# A minibinder for KNR4

The target is the cell wall assembly/cell proliferation coordinating protein KNR4 from Niastella.

Target sequence: MTLFEPQLQRIKDKLTKANSADADRKVFDAGTHQYRLNAPATEEQVLAFEQKHSIQLPECFRSFLLAIGNGGTGYQGSGAGPGYGIFTLGYNVAEDNFLRYDCILDPAMPEDEWQSLTEFEHGETNLSKEEYRLAAGKLFGGTLRLGTQGCTYYHALVLNGPHKGRVVNLDYNYMVPPIFTPNTSNFLDYYEGWLDAVIDRTLKAPQAPEYGY

Starting binder: LRREIYELWQKIEAELKKEGYNPMHPDTYKEQLKLVIELHPKAKELFKGVDVDKLSDEGKAEVLKQLKHA

A model of the two together, with the target as the first chain:
């Protein structure tokens, strides 16, 4: 909390600056989220979510929810953010989720490891519905969907392991390997980096990578 | 067709990346799906007359799912 206070204040200020800098709403989906978020979550709401799923949110994202906002009026109730934005806490979280599982995702994951891990989907396998669900659940286990980029693409928060607190882009059709957001160490760097790119007008064209654009 | 579609998708992704497309962007998804339908004979047959540019994001994902399971 106090560790992130200066960065959280910068993000508040940059949301106002981004709103003005993108007055024409040329940033993807800015016309719907309007650089707004709903009221921050209460400590009680965050604790309830954590207790229900037996997890502890990375402090970077926990601090964002408590200080900046929780959801919004954008696509699927998203608050302002990269891509279609940032979901309300708990949105799109099934009862039989895999949040507590170890995150196995790594930015340096070898291609043959990704191919092996996705054989349940792309291989000639005769998995039961439960075996498929478990394989798919373990692949992206220990991640929380933060929001969508459209189609089968999501930006997700790594909940545990060496990359805890980082944001990874996931394809829930398992066609594109995971892409960790470059040059960021946690969610707040990811979010502030997006705001900086909006303000500085350095967001890449829609055909270029890295942020939720 | 899951393996065939996956392998074609990977080849197209590599080519689109050389042209500056974002790998997890809805416009890239759209272009990849259009090329899969153009280049794969079964996909072309199954989705003859479908205008991918007019599909929703959900519709595009559904088409790809159907191709993989065809």
């Amino acid at each position: 909390m106090t560790l992130f206070e200066p960065q959280l204040q910068r993000i508040k200020d940059k949301l106002t600056k981004a709103n003005s800098a993108d007055a024409d709403r040329k940033v993807f989906d800015a016309g719907t989220h309007q650089y707004r978020l709903n009221a921050p979550a209460t400590e009680e709401q965050v604790l309830a979510f954590e207790q229900k799923h037996s997890i502890q949110l990375p402090e970077c994202f926990r601090s964002f929810l408590l200080a900046i906002g929780n959801g919004g009026t954008g696509y699927q109730g998203s608050g302002a953010g990269p891509g279609y934005g940032i979901f309300t806490l708990g949105y799109n979280v099934a009862e039989d989720n895999f949040l507590r599982y170890d995150c196995i995702l790594d930015p340096a994951m070898p291609e043959d490891e990704w191919q092996s891990l996705t054989e349940f989907e792309h291989g000639e396998t005769n998995l039961s519905k439960e075996e498929y669900r478990l394989a798919a659940g373990k692949l992206f286990g220990g991640t929380l969907r933060l929001g969508t980029q459209g189609c089968t693409y999501y930006h997700a928060l790594v909940l545990n392991g060496p990359h805890k607190g980082r944001v990874v882009n996931l394809d829930y059709n398992y066609m594109v390997p995971p892409i960790f957001t470059p040059n960021t160490s946690n969610f707040l760097d990811y979010y502030e980096g997006w705001l900086d790119a909006v303000i500085d007008r350095t967001l890449k064209a829609p055909q270029a990578p890295e942020y939720g654009y | 067709l899951r393996r065939e579609i996956y392998e074609l998708w990977q080849k197209i992704e590599a080519e689109l990346k050389k042209e500056g497309y974002n790998p997890m962007h809805p416009d890239t998804y759209k272009e990849q799906l259009k090329l899969v339908i153009e280049l794969h004979p079964k996909a072309k047959e199954l989705f003859k007359g479908v205008d991918v540019d007019k599909l929703s994001d959900e519709g595009k994902a559904e088409v790809l799912k159907q191709l993989k399971h065809a």

Every structure and outcome we discuss is a computational prediction, with no assay behind it.

## The binder's loop

Round 1 makes the edit M24H in the binder's loop, where methionine packs against target Y153, N169, L170, D171, V176 and I179. Computed binding goes down. Histidine keeps much of that contact but loses target L170 and D171, so the shorter, more polar side chain may fill the site less well in this setting.

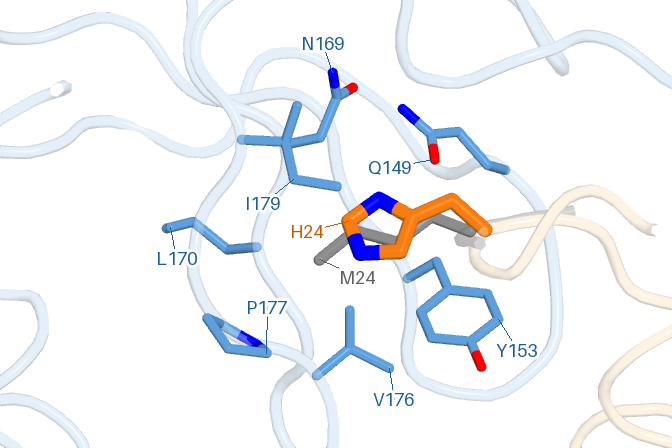
M24H near target Y153, N169, V176 and I179, with the old side chain gray, the new one orange and target residues blue. Throughout, dashed lines are the polar contacts of just the one model drawn; a bond that most other predictions lack is treated as absent in the text.

Round 2 combines Y21F, M24F, Y29V and A61V. Besides M24's patch, this involves Y29 in helix 2, which rests on target C151 and Y153. A61 in helix 4 grazes target T152, and Y21 has no lasting contact. The variant ranks far lower. It has no reliable pose, and we can't assign blame to one edit.

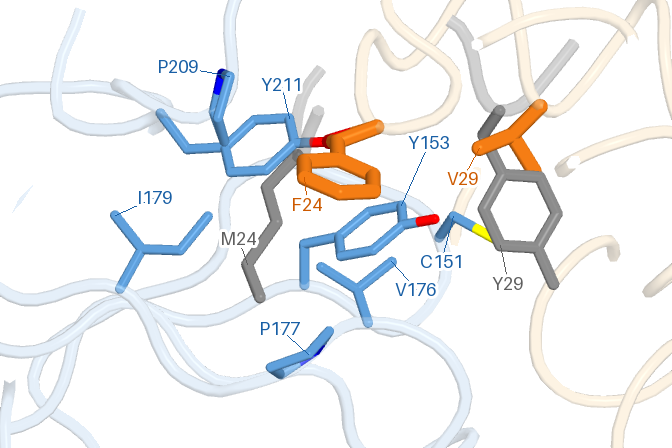
M24F and Y29V near target C151, Y153, V176 and I179.

Round 3 tries H25M, at a loop residue lying against target P206. Computed binding is about the same, and we keep the starting design as the parent. Methionine leans on target P209 instead, apparently an even trade between prolines.

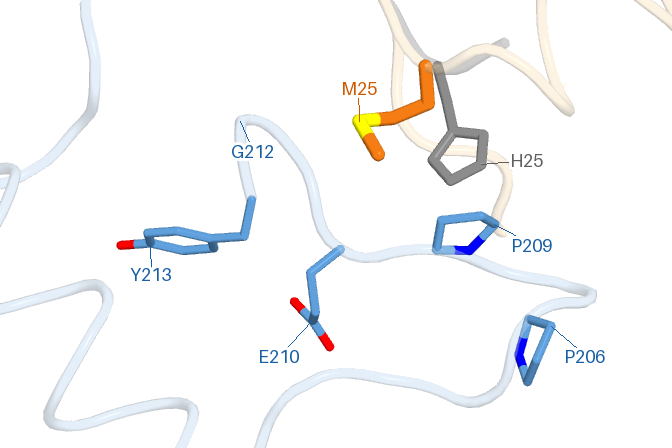
H25M near target P206 and P209.

## The helices around target C151 and N173

In round 4 we have R3H, Q32E, D57F and K68L. R3 in helix 1 forms a salt bridge with target E119, and Q32 in helix 2 brushes target Y153. In helix 4, D57 sits on target G150 and C151, while K68 pairs with target E121, hydrogen-bonds to N173 and packs on M175. The set is predicted to impair binding severely. No dependable pose emerges, and giving up both salt bridges is a plausible cause.

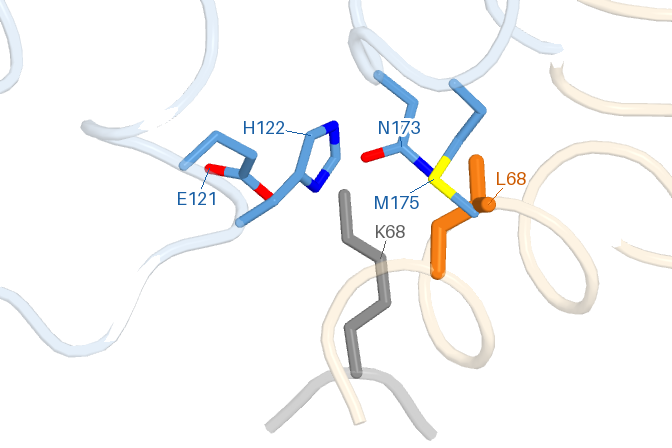
K68L laid onto the parent's pose, near target E121, N173 and M175.

Round 5 is Y29F, which takes the hydroxyl off the ring resting on target C151 and Y153. Computed binding drops sharply, and the pose becomes uncertain. The contacts don't explain this, since the tyrosine shows no hydrogen bond to the target.

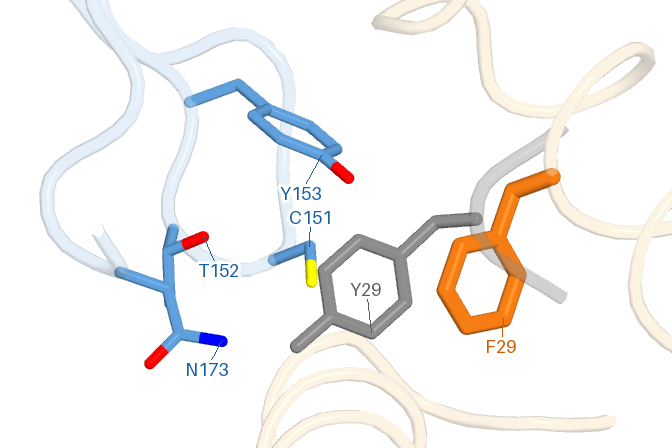
Y29F near target C151, T152 and Y153.

Round 6 brings Y6Q, M24L, Y29L and D57H. Y6 in helix 1 packs against target H122 and M175, and the others cover the target surface around G150, C151, Y153 and V176. This design ranks much lower. It finds no convincing placement, perhaps because several packing residues change shape at once.

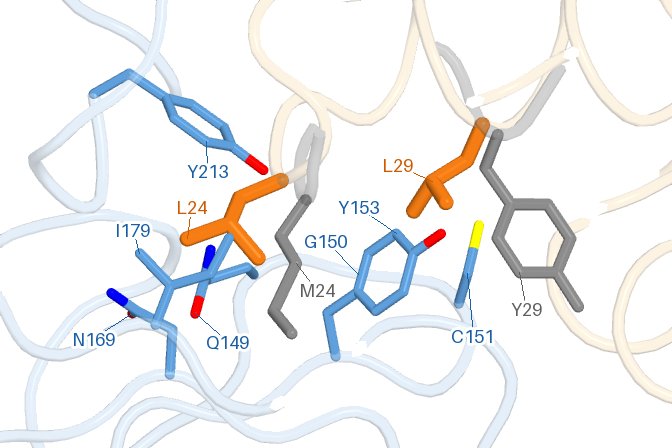
M24L and Y29L laid onto the parent's pose, near target C151, Y153 and I179.

Round 7 makes the edit A61I, where the helix 4 alanine only just reaches target T152. Computed binding goes up, and this becomes the parent. Isoleucine packs against target C151 and T152, and binder D57 gains a hydrogen bond to the backbone of target C151. A few contacts elsewhere lapse, but the larger nonpolar side chain probably fills space that alanine leaves open.

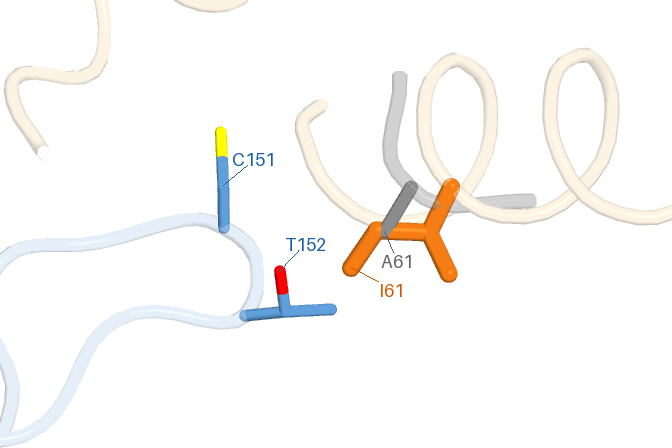
A61I beside target C151 and T152.

## The loop and its flanking helices

Round 8 tries Y21K, at a loop position with no persistent target contact. It ranks far below the parent. Lysine makes no steady contact either, but binder N22 loses its packing on target A208, and binder P23 its packing on target I179. The tyrosine may help shape the loop for its neighbors.

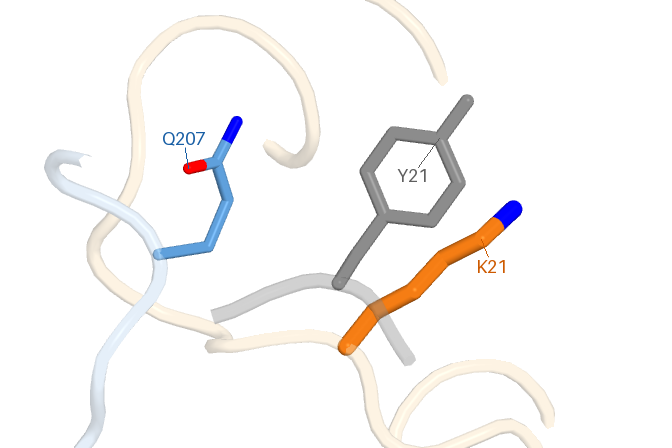
Y21K near target Q207.

Round 9 combines E13R, Y21K, Q32M and I61A. E13 in helix 1 lies on target V176, Y21 has no stable partner, Q32 skims target Y153, and I61 packs on target C151 and T152. Computed binding falls. R13 gains a salt bridge with target E111, but A61 barely reaches the target, M32 holds no contact, and the loop again loses packing. Those losses may outweigh the new charge pair.

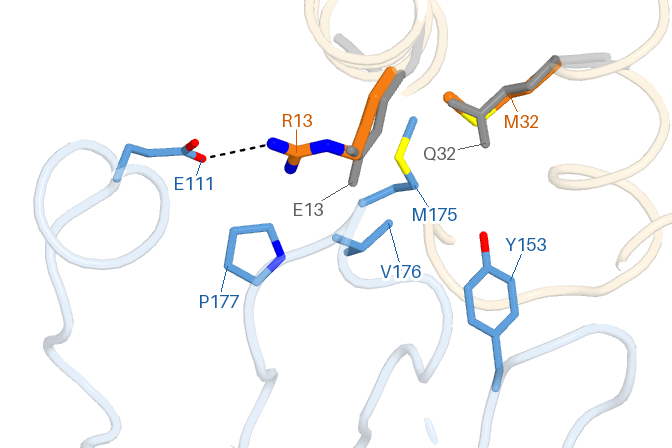
E13R and Q32M near target E111, Y153 and V176.

Round 10 introduces P26D, D27E, K60Q and I61L. In helix 2, P26 grazes target Q149 and C151, and D27 grazes target P206. In helix 4, K60 has no regular contact, while I61 sits on target C151 and T152. The prediction is for much weaker binding. With no trustworthy pose, the cause stays open.

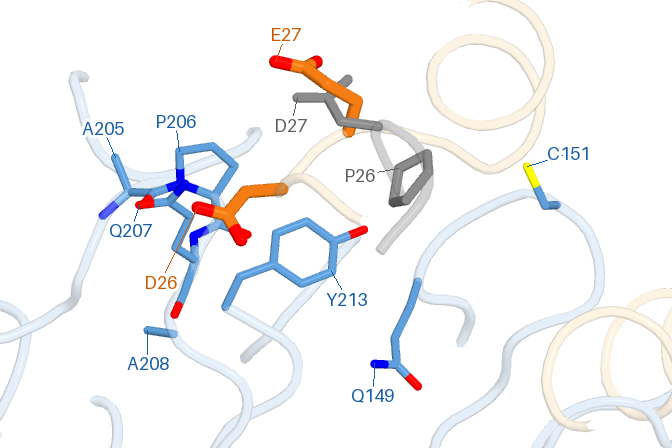
P26D and D27E laid onto the parent's pose, near target Q149, C151 and P206.

Round 11 takes P26D and I61L, at those same sites, with R3K and N22R. R3 pairs with target E119, and N22 hydrogen-bonds to the backbone of target P206 and packs on P206 and A208. Computed binding goes down steeply. K3 keeps the salt bridge, R22 packs on target A208 and P209 without the hydrogen bond, and D26 makes only glancing contact. L61 holds target T152 but not C151, and binder D57 loses its bond to that cysteine. The lost hydrogen bonds and thinner packing may all contribute.

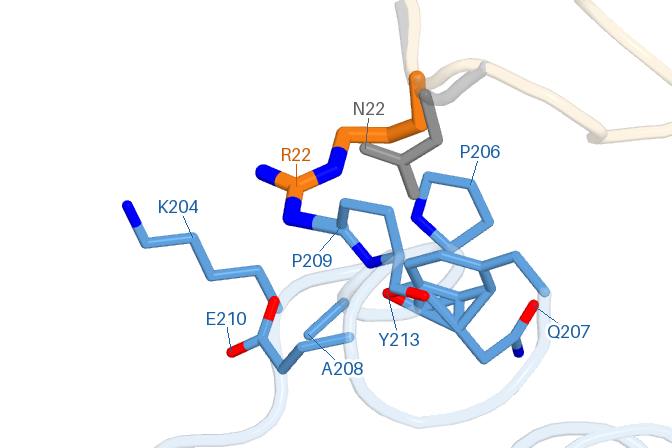
N22R near target P206, A208 and P209.

Round 12 makes Q10H, P26I, D27E and Y29P. In this parent, Q10 in helix 1 brushes target E111, Q115 and M175. P26 and D27 also touch the target lightly, while Y29 packs on target C151 and Y153. The variant ranks far lower and has no clear pose. Proline at 29 removes the ring and could disrupt helix 2, though the edits can't be separated.

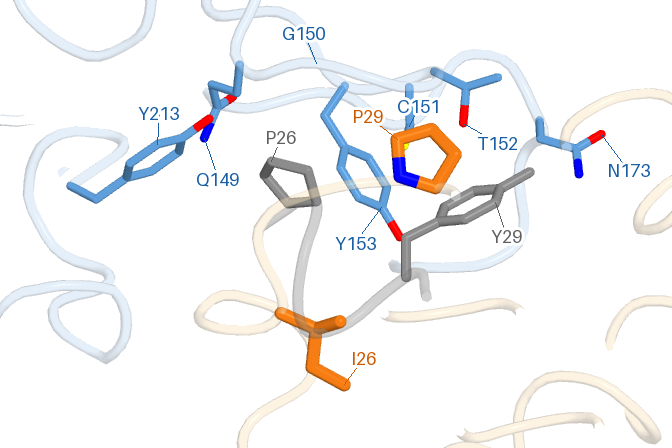
Y29P and P26I laid onto the parent's pose, near target Q149, C151 and Y153.

## The target surface around M175 and V176

Round 13 returns to M24H, now with I61 present. Methionine packs on target Y153, N169, L170, V176 and I179, and its backbone hydrogen-bonds to target Q149. The edit is predicted to impair binding greatly. Histidine loses target Q149, L170 and V176, and binder N22 loses its hydrogen bond to target P206. With its neighbors unchanged, histidine seems to seat the loop poorly.

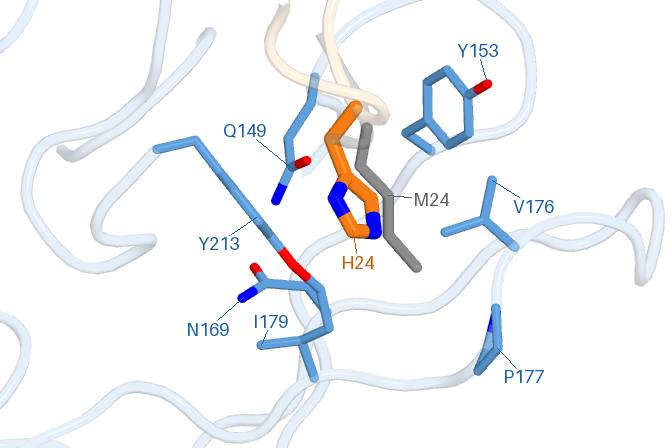
M24H near target Y153, N169, V176 and I179.

Round 14 is W9Q, at a helix 1 tryptophan lying on target M175. Down goes computed binding. Glutamine still touches that methionine, but binder K68 loses its hydrogen bond to the backbone of target N173. A broad aromatic ring probably covers methionine better than a small polar amide does.

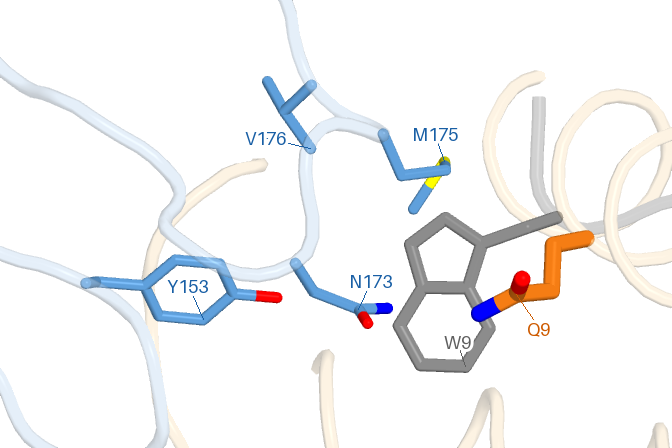
W9Q near target N173, M175 and V176.

Round 15 combines E13R, N22D, M24H and P26R. E13 rests on target V176, N22 bonds to the backbone of target P206, M24 fills the patch around target Y153, and P26 skims target Q149 and C151. The design ranks higher, and all four edits pass into the new parent.

R13 forms a salt bridge with target E111 and packs on V176 and P177. D22 has no steady contact. H24 retains methionine's packing partners and hydrogen-bonds to the backbone of target P177. R26 packs on target F28, Y84 and G150, hydrogen-bonds to Y84, and makes a backbone-to-backbone bond with Q149, which proline, lacking an amide hydrogen, could not donate. Binder H25 also settles on target F28. Since M24H alone ranks lower in both earlier rounds, its fit probably depends on the accompanying edits, and no single edit can take the credit.

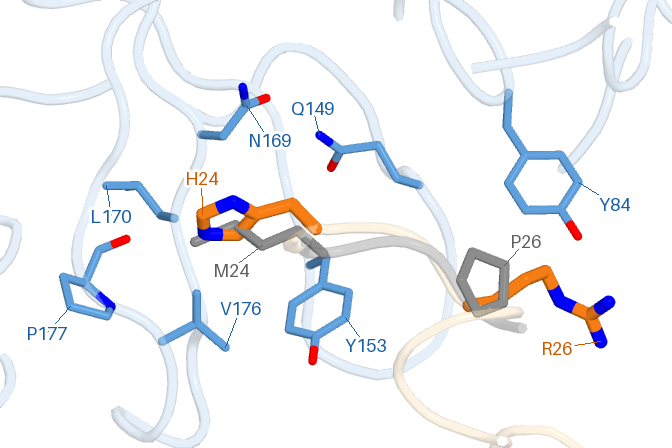
M24H and P26R near target Y84, Q149, Y153 and P177.

## Helices 1 and 2

Round 16 tries R2L, Y6W, Y21H and R26E. R2 in helix 1 hydrogen-bonds to the backbone of target E121 and G123, and Y6 packs on target Q115, H122 and M175. Y21 has no lasting contact, and R26 engages target F28, Y84, Q149 and G150. Computed binding falls a long way, with no reliable pose. Neither leucine nor glutamate can donate hydrogen bonds as arginine's side chain does, which may be part of the reason.

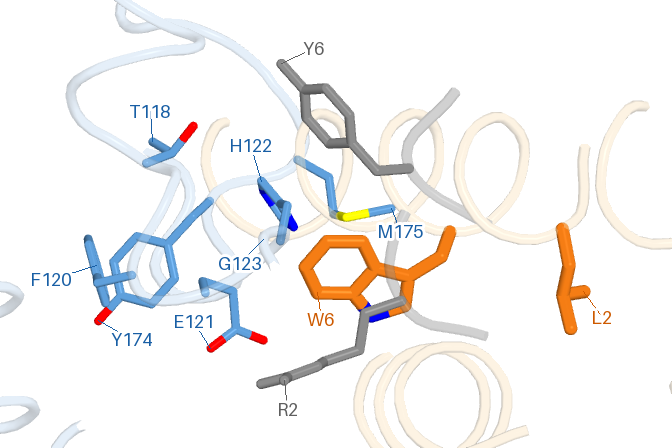
Y6W and R2L laid onto the parent's pose, near target E121, H122, G123 and M175.

Round 17 makes W9F, R13I, H24L and H25N. W9 covers target M175, R13 pairs with target E111, H24 bonds to target P177 from within its patch, and H25 lies on target F28. This one ranks far lower. Its placement is uncertain, but nonpolar side chains at 13 and 24 cannot supply the salt bridge or a side-chain hydrogen bond, a likely cost.

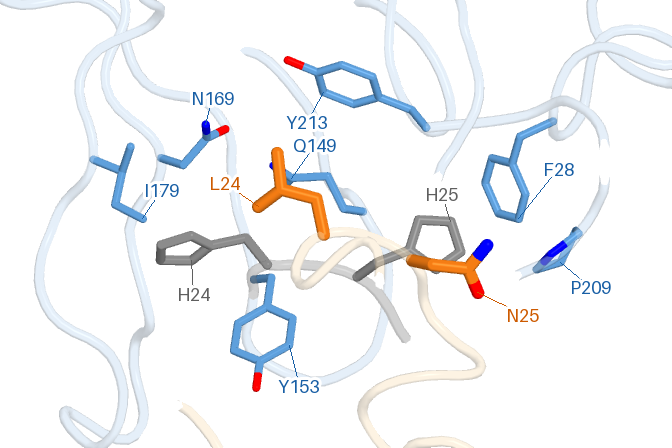
H24L and H25N laid onto the parent's pose, near target F28, Y153 and I179.

Round 18 is Y29W, enlarging the ring that rests on target C151 and Y153. It is predicted to impair binding badly, and no secure pose appears. Since phenylalanine also ranks far lower, aromatic character alone seems insufficient, and the site may need tyrosine's particular shape and polarity.

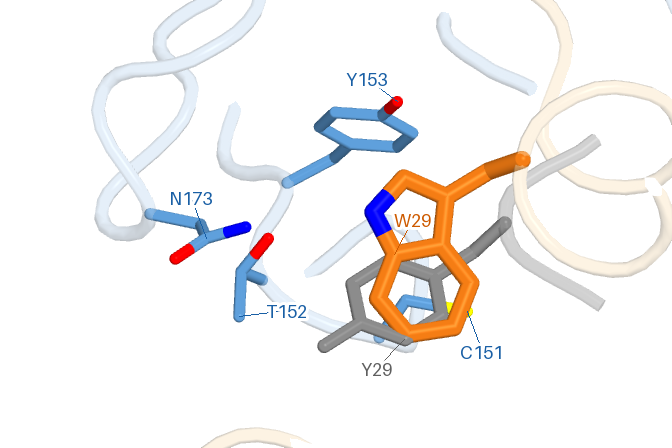
Y29W near target C151, T152, Y153 and N173.

## What this target wants

The best design comes from round 15 and carries E13R, N22D, M24H, P26R and A61I. It ranks far above the start, and its interface is predicted with confidence.

Final binder: LRREIYELWQKIRAELKKEGYDPHHRDTYKEQLKLVIELHPKAKELFKGVDVDKLSDEGKIEVLKQLKHA

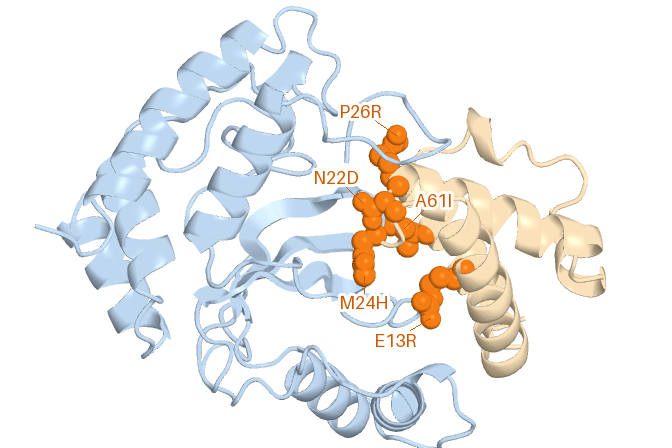
The whole final complex, with the target pale blue, the binder pale orange and side chains that differ from the start as orange spheres.

The predictions favor tyrosine at binder position 29 against target C151 and Y153, isoleucine at 61 against target C151 and T152, and tryptophan at 9 over target M175. They also favor tyrosine at 21, despite its lack of steady contact. Single edits support each of these choices.

They favor R13, D22, H24 and R26 as a set. It puts a positive charge by target E111, a ring that both packs and hydrogen-bonds between target Y153 and P177, and a long hydrogen-bond donor by target F28 and Y84.

The modelled interface also uses binder R2, R3 and K68 as cationic partners for the target's E119 to G123 stretch, binder Y6 and Q10 at target M175, and binder D57 at target C151. None of these is edited alone, so their individual importance is less certain.

The predictions argue against replacing Y29, even conservatively, against lysine at 21 or glutamine at 9, and against histidine at 24 without its accompanying edits. Combinations that strip the binder's salt bridges or change I61 also rank lower, though the blame there may be shared.